# Shaping a nanobody against the flagellar export chaperone FliS

The target was the bacterial flagellar export chaperone FliS: MNLAFALNTYNQTKATSEANKKDGYEAVKYALDQVIGSMEKLNNGLKAEEKEHHFERALSSIYFLQKCLDFEQGGELAKNLFKVYEYCRVQIIEFALKGTVKKLDTAIEFVQTILEGWEGIRT

The starting nanobody, numbered sequentially along its chain, was: QVQLVESGGGLVQAGGSLKVSCAASGRSVSRLLMAWFRQAPGKEREFVSGIRRGGSTEYADSVKGRFTISRDNTKNTVSLQMDSLKPEDTAVYYCAAKSSWYEPLDDEDSFVYWGQGTQVTVSS

The two are predicted to dock like this:
């Protein structure tokens, strides 16, 4: 994942109020963290009652992240991020259907790379 | 996948010092929230110290001021320097890790990866 997406999203948030900018940055950061955390828990075994919660949290967070993409301003970067999020969504659904462990490692790595880029905007 | 291996445990006299280390593989420690827990014979496992991805640290009250947690991104390790050791510190020390930081450091059930533990024995 690259700096261009992070800078483009950062520029968008500077065009909004400070409250919206702070809320938007933290909301994306939180969603990225939720996808990572839930995939990690699914990937490493859970009690049956906890699996549904983590599937829902991961999928809803991915949906939010896909909704945040700006294809006009982000161009090819936004398209590539959509594909990464879509890859993660498909992997989670396949994991739910097949129950195969360790399948989510690559998806976790992709989202962690995106999170590092996102955090780099402000720190 | 993430694997954790503790080392550095041993026998030490009360008042002495010991350093335990946790080597991580499969992921950079910079991408992990890591913590030390310990379990004395016949007791439940308890939080000792933790370090977040951003570097901030927390300590259990019983070890605050005596123990120092640190991270070495080059060696991909997290270490716990234990000074002024007491017999009460005798326990198996476990390294634990997770990728999400939005849950408390001392929430044992939130941790996904665990080492096998290293024995620390403090004689009086």
């Amino acid at each position: 994942m690259n700096l261009a997406f992070a800078l483009n999203t950062y520029n968008q948030t500077k065009a909004t109020s400070e409250a919206n900018k702070k809320d938007g940055y933290e909301a994306v950061k939180y969603a990225l963290d939720q996808v990572i955390g839930s995939m990690e828990k699914l990937n490493n075994g859970l009690k049956a009652e906890e699996k549904e919660h983590h599937f829902e949290r991961a999928l809803s967070s991915i949906y939010f992240l896909q909704k945040c993409l700006d294809f006009e301003q982000g161009g090819e970067l936004a398209k590539n991020l959509f594909k990464v999020y879509e890859y993660c969504r498909v992997q989670i659904i396949e994991f739910a259907l097949k129950g195969t462990v360790k399948k989510l490692d690559t998806a976790i790595e992709f989202v962690q790379t995106i999170l590092e880029g996102w955090e780099g905007i402000r720190t | 996948q993430v694997q954790l291996v503790e080392s550095g445990g041993g026998l030490v006299q009360a008042g002495g010092s010991l350093k335990v280390s946790c080597a991580a593989s499969g992921r950079s420690v910079s991408r992990l929230l890591m913590a030390w827990f310990r379990q004395a014979p016949g007791k439940e496992r308890e939080f000792v110290s933790g370090i977040r991805r951003g570097g901030s640290t927390e300590y259990a009250d019983s070890v605050k001021g005596r123990f120092t947690i640190s991270r070495d991104n080059t060696k991909n390790t997290v270490s716990l320097q234990m000074d002024s050791l007491k017999p009460e510190d005798t326990a198996v020390y476990y390294c634990a890790a997770k990728s999400s930081w939005y849950e408390p450091l001392d929430d044992e059930d939130s941790f996904v990866y665990w080492g096998q533990g290293t024995q620390v024995t403090v004689s009086s």

Every structure and outcome here came from computational prediction, and none was confirmed by experiment.

## Alanine in place of Ser28, tyrosine in place of Ser100

The first trial put alanine in place of Ser28 in the binder's CDR1 loop and tyrosine in place of Ser100 in CDR3. The pair was predicted to be harmful. Position 28 made no lasting contact either way. Ser100 had hydrogen-bonded to target Asp33, whereas tyrosine only rested against it. Binder Trp101 gained packing on target Gly37 and Lys41, but apparently too little to compensate.

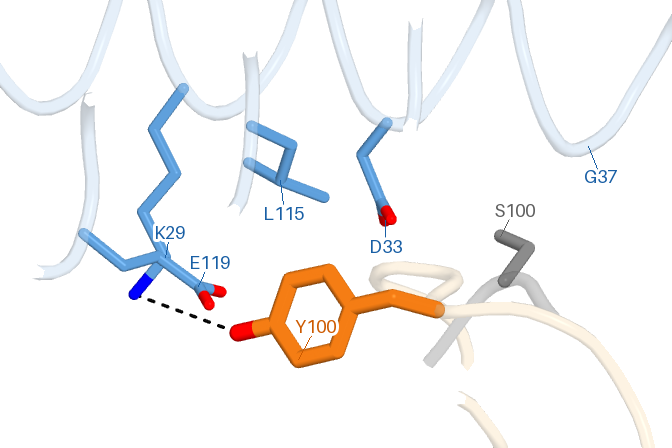
Tyrosine in place of Ser100 near target Lys29, Asp33 and Gly37, with the old side chain gray, the new one orange and target residues blue. Here and below, any dashes link polar atoms that lie close in one sampled model; the text follows the consensus of the predictions, so the two can differ.

## Phenylalanine in place of Tyr102

Phenylalanine in place of Tyr102, in CDR3, was far inferior by the score. The tyrosine had lain against target Tyr30 and Asp33, and without its hydroxyl the binder could not be placed reliably. That packing alone did not explain why one oxygen mattered so much.

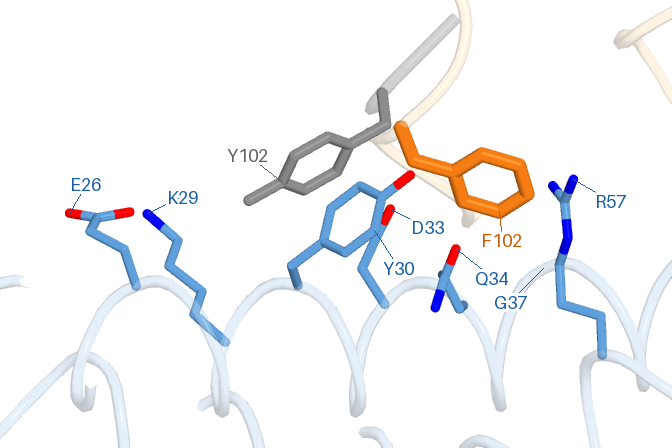
Phenylalanine in place of Tyr102, with target Lys29, Tyr30 and Asp33.

## Phenylalanine in place of Tyr113

At the end of CDR3, phenylalanine in place of Tyr113 was predicted to be harmful. The ring still sat against target Glu40 and Asn44, but the hydrogen bonds to both vanished, as did one from binder Ser99 to target Gln112. This polar patch seemed to need a hydrogen-bonding partner as well as a ring.

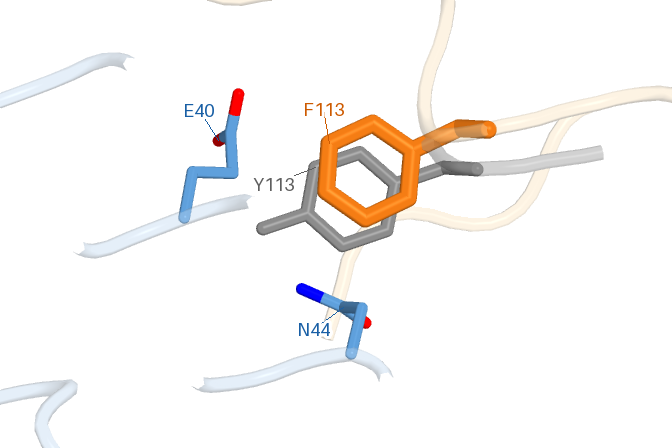
Phenylalanine in place of Tyr113, beside target Glu40 and Asn44.

## Alanine in place of Ser28

On its own, alanine in place of Ser28 was predicted to be harmless, with essentially no change. Neither residue engaged the target, which pointed to the tyrosine as the likely problem in the first trial. The starting design remained the current lead.

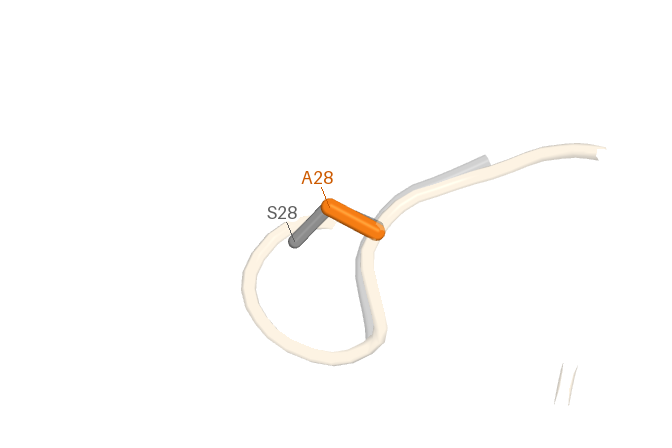
Alanine in place of Ser28, with no target residue near enough to draw.

## Phenylalanine in place of Arg53

In CDR2, phenylalanine in place of Arg53 was superior by the score, and this design became the current lead. The salt bridge to target Glu119 disappeared, and the ring formed no stable contact of its own.

CDR3 changed its contacts, however. Binder Trp101 now packed against target Leu115 and Glu116, and binder Tyr102 against target Lys29, while hydrogen bonds from Ser99 to target Gln112 and from Ser100 to target Asp33 were lost. Removing the arginine may have let the loop settle differently, in a way worth more than the salt bridge.

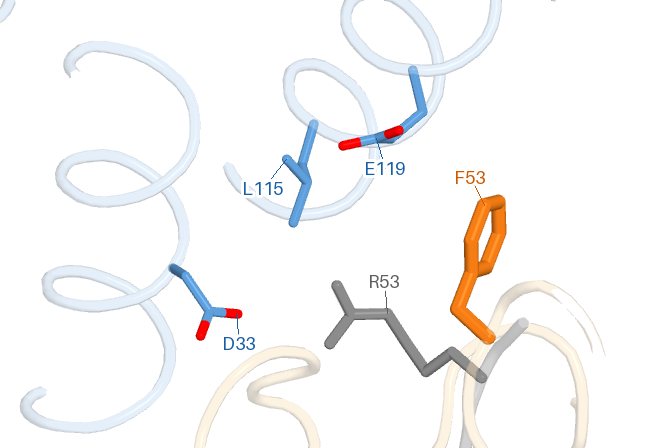
Phenylalanine in place of Arg53, with target Asp33, Leu115 and Glu119.

## Alanine in place of Leu33, tyrosine in place of Ser100

Combining alanine in place of Leu33, in CDR1, with tyrosine in place of Ser100 was predicted to be very harmful. No dependable binding position emerged. Binder Leu33 had made no sustained target contact, and Ser100 had only grazed target Asp33, Ile36, Gly37 and Glu40. This trial alone could not apportion the blame.

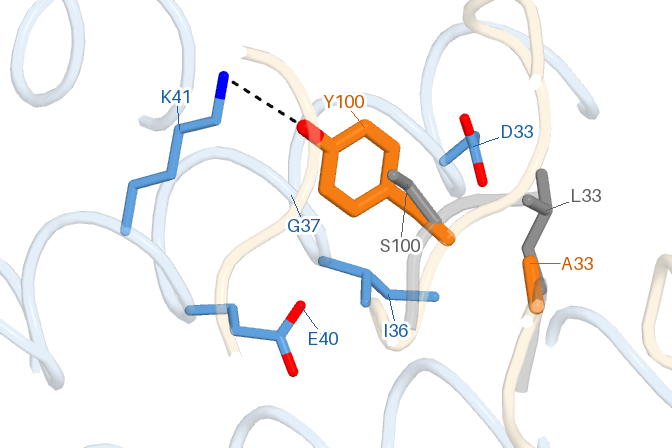
Tyrosine in place of Ser100 and alanine in place of Leu33, with target Asp33, Ile36, Gly37 and Glu40.

## Tyrosine in place of Ser100

Tested alone, tyrosine in place of Ser100 was far inferior to the current lead by the score. The binder's placement again became uncertain, so this mutation sufficed without the Leu33 change. The serine lay close to the target helix around Gly37, where a large ring probably fitted poorly.

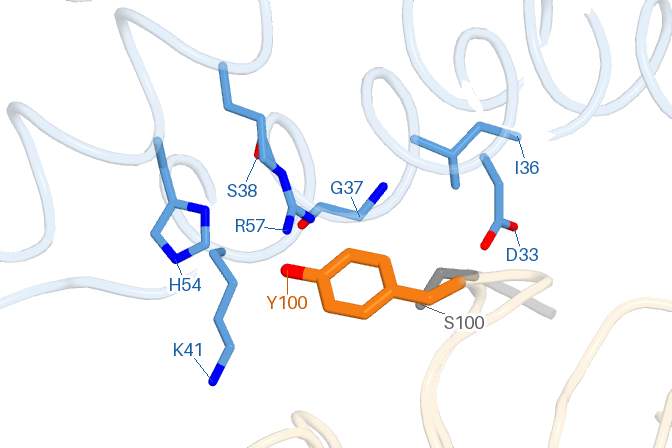
Tyrosine in place of Ser100, overlaid on the current lead's pose near target Asp33, Ile36 and Gly37.

## Tyrosine in place of Ser100, leucine in place of Phe111

The next trial paired tyrosine in place of Ser100 with leucine in place of Phe111, both in CDR3, and was inferior by the score, though less severely. Position 111 had no persistent target contact before or after. The tyrosine packed against target Gly37 and Lys41 and hydrogen-bonded to that lysine, which also gained a salt bridge from binder Glu103. But Trp101 and Tyr102 lost the packing they had acquired with Phe53. The ring seemed to be accommodated only at its neighbors' expense.

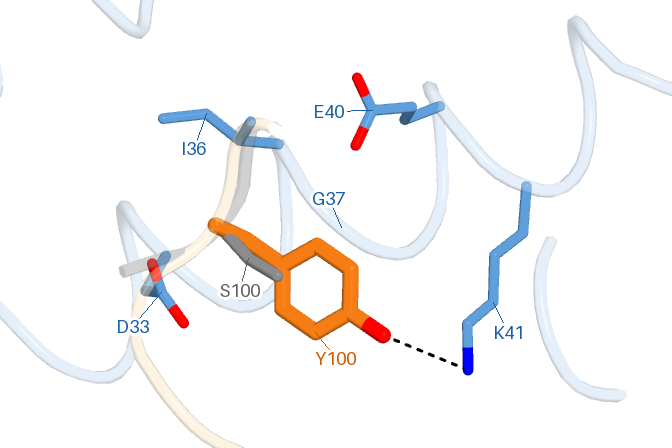
Tyrosine in place of Ser100, with target Gly37, Glu40 and Lys41.

## Asparagine in place of Trp101, histidine in place of Tyr113

Two CDR3 mutations, asparagine in place of Trp101 and histidine in place of Tyr113, were together predicted to be helpful, and both entered the current lead. Asparagine kept the backbone hydrogen bond to target Asp33 but gave up the packing on target Leu115 and Glu116. Binder Tyr102 gained packing on target Glu119. Histidine, also a polar ring, preserved the tyrosine's hydrogen bond and packing with target Glu40. Neither mutation could be credited separately.

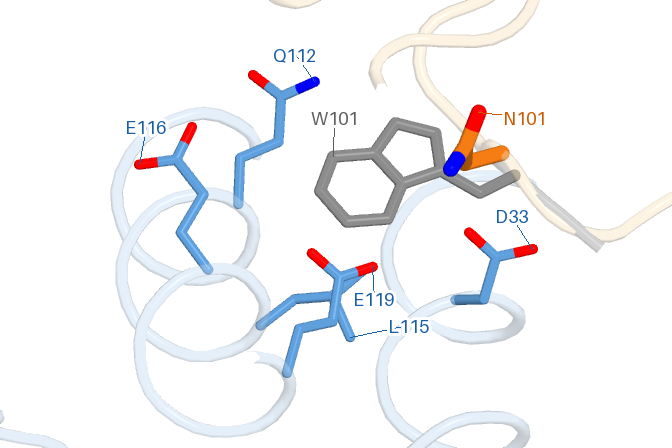
Asparagine in place of Trp101, with target Asp33, Leu115 and Glu116.

## Arginine in place of Tyr102

Arginine in place of Tyr102 was predicted to be severely harmful. The tyrosine had packed against target Lys29, Asp33, Leu115 and Glu119, hydrogen-bonding to Glu119 and, through the backbone, to Asp33. With arginine, no convincing complex formed. A positive charge might have suited those acids, but apparently could not replace a flat ring tipped with a hydroxyl.

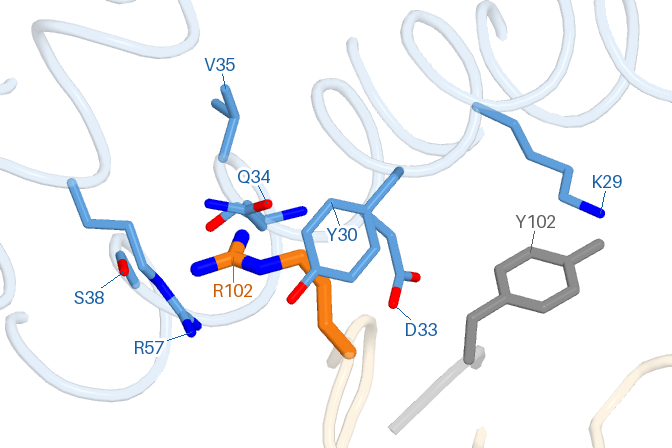
Arginine in place of Tyr102, overlaid on the current lead's pose near target Lys29, Tyr30 and Asp33.

## Leucine in place of Asn101

By the score, leucine in place of Asn101 was far inferior. The backbone hydrogen bond to target Asp33 survived, but binder Ser99 lost its backbone bond to target Gln112. Bulk alone was an unlikely cause, since tryptophan had fitted here earlier. Leucine's branched, wholly nonpolar side chain may have disturbed the loop, although the contacts did not fully explain so large a drop.

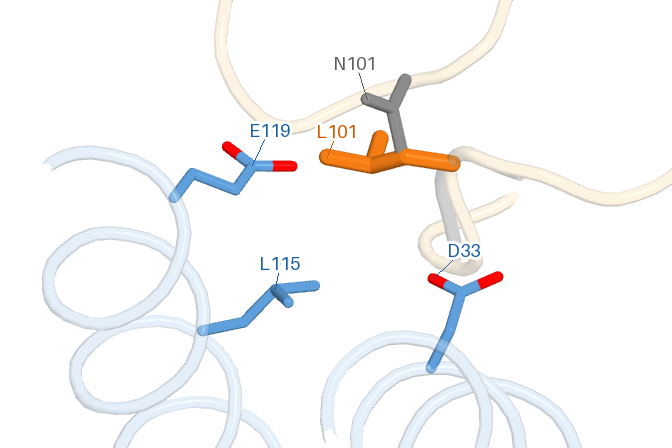
Leucine in place of Asn101, with target Asp33, Leu115 and Glu119.

## Isoleucine in place of Phe53

Back in CDR2, isoleucine in place of Phe53 was predicted to be helpful and was carried into the current lead. Both residues merely brushed target Gln112. Binder Tyr102 stopped packing on target Glu119 but kept its hydrogen bond there. The contacts offered no clear reason for the gain, though a smaller nonpolar residue may have fitted better beside CDR3.

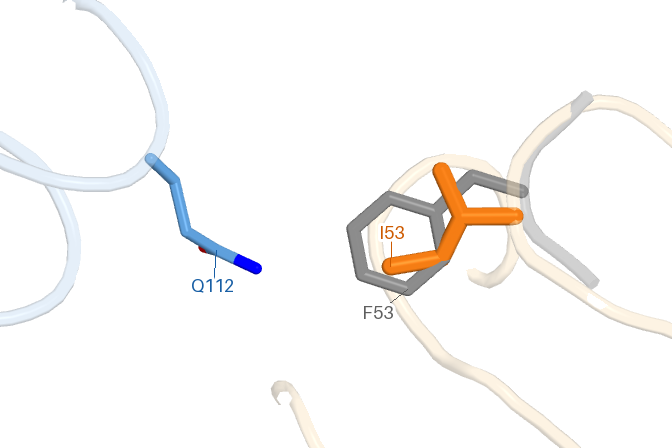
Isoleucine in place of Phe53, near target Gln112.

## Glutamine in place of Ser99, phenylalanine in place of Ser100

Glutamine in place of Ser99, together with phenylalanine in place of Ser100, was far inferior by the score. The binder no longer had a well-defined position. Ser99 had made backbone hydrogen bonds to target Glu40 and Gln112 and a side-chain bond to Glu40, while Ser100 had skimmed the same helix as Glu40. Enlarging both probably crowded this close approach, but their effects were not separated.

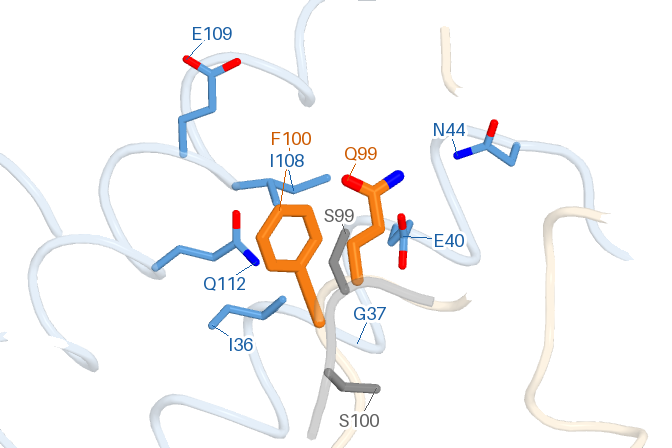
Glutamine in place of Ser99 and phenylalanine in place of Ser100, overlaid on the current lead's pose near target Gly37, Glu40 and Gln112.

## Arginine in place of Tyr102, alongside Ile53

With Ile53 now present, arginine in place of Tyr102 was again predicted to be very harmful. Tyrosine had supplied packing on target Lys29 and Asp33 and hydrogen bonds to Asp33 and Glu119, whereas arginine yielded no trustworthy pose. The preference for tyrosine thus held in both backgrounds.

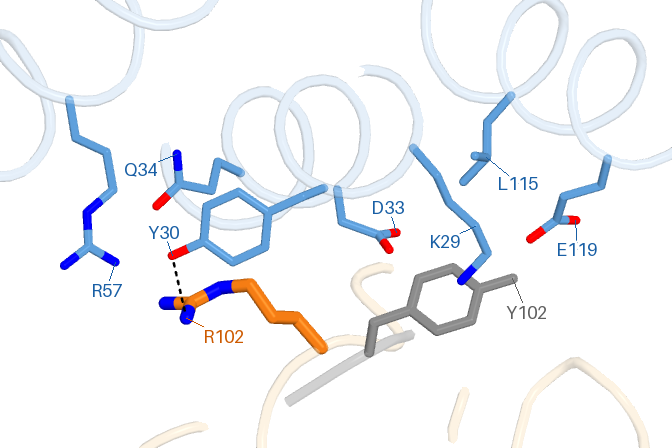
Arginine in place of Tyr102, with target Lys29, Asp33 and Glu119.

## Tyrosine in place of Arg27, arginine in place of His113

Tyrosine in place of Arg27, in CDR1, plus arginine in place of His113 proved far inferior by the score, leaving the binding arrangement unresolved. Arg27 had formed salt bridges with target Glu40 and Asp105, which neutral tyrosine could not reproduce. His113 had offered that same Glu40 a compact ring and a hydrogen bond. Either mutation, or both, could have been responsible.

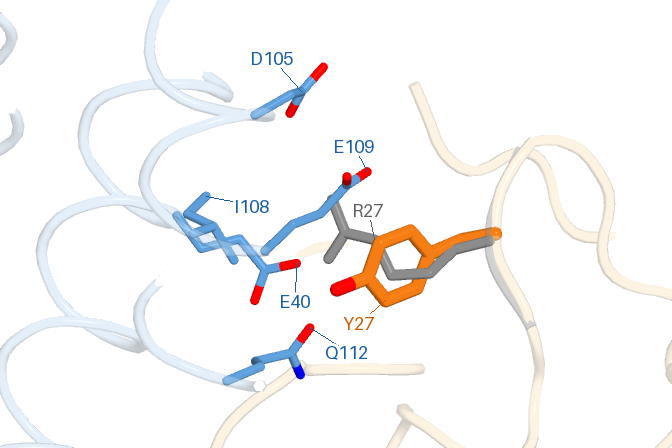
Tyrosine in place of Arg27, overlaid on the current lead's pose near target Glu40 and Asp105.

## Asparagine in place of Val112

In CDR3, asparagine in place of Val112 was predicted to be strongly harmful. Valine had nestled against target Glu40, Lys41 and Asn44, and the variant could not be positioned with confidence. Those target residues have polar tips, but their carbon stems probably suited a small hydrophobic partner.

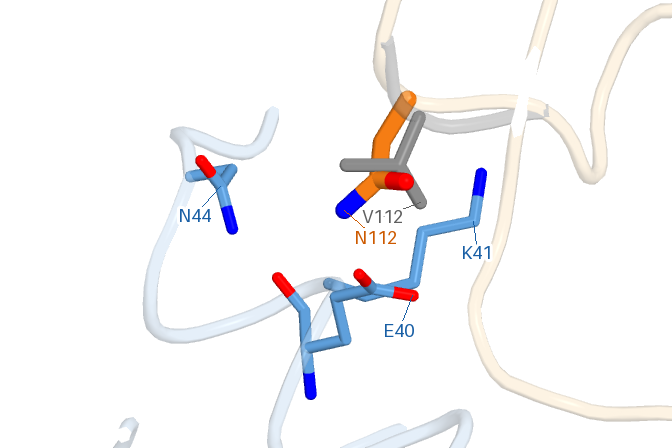
Asparagine in place of Val112, overlaid on the current lead's pose near target Glu40, Lys41 and Asn44.

## The resulting design

The best design carried isoleucine in place of Arg53, asparagine in place of Trp101 and histidine in place of Tyr113. It was far superior to the start by the score, with a confidently predicted interface.

Its sequence was: QVQLVESGGGLVQAGGSLKVSCAASGRSVSRLLMAWFRQAPGKEREFVSGIRIGGSTEYADSVKGRFTISRDNTKNTVSLQMDSLKPEDTAVYYCAAKSSNYEPLDDEDSFVHWGQGTQVTVSS

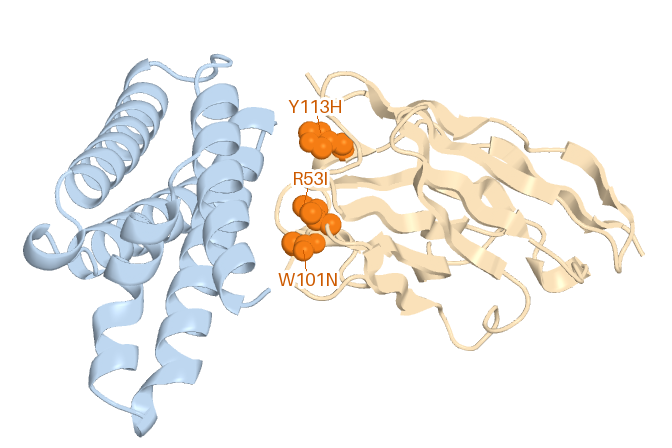
The whole final complex, with the target pale blue, the binder pale orange and side chains that differ from the start as orange spheres.

## What FliS asked of a binder

The predictions favored polar partners for the target's acidic helical surface. Binder Arg27 paired with target Glu40 and Asp105, and binder Arg31 paired with target Glu116 while hydrogen-bonding to Gln112 and Thr113. Binder Glu103 and Asp109 added a salt bridge to target Arg57 and a backbone bond to target Lys41, respectively. None of these four was mutated alone.

Elsewhere in CDR3, the predictions favored small serines at 99 and 100, asparagine at 101, and tyrosine at 102, spanning target Lys29, Asp33 and Glu119. Around target Glu40, they favored a compact hydrophobe at binder position 112 and a hydrogen-bonding ring at 113. At 53 in CDR2, a modest nonpolar residue outperformed a salt bridge.

The changes to avoid, by these predictions, were a large ring at 100, leucine at 101, phenylalanine or arginine at 102, asparagine at 112 and phenylalanine at 113.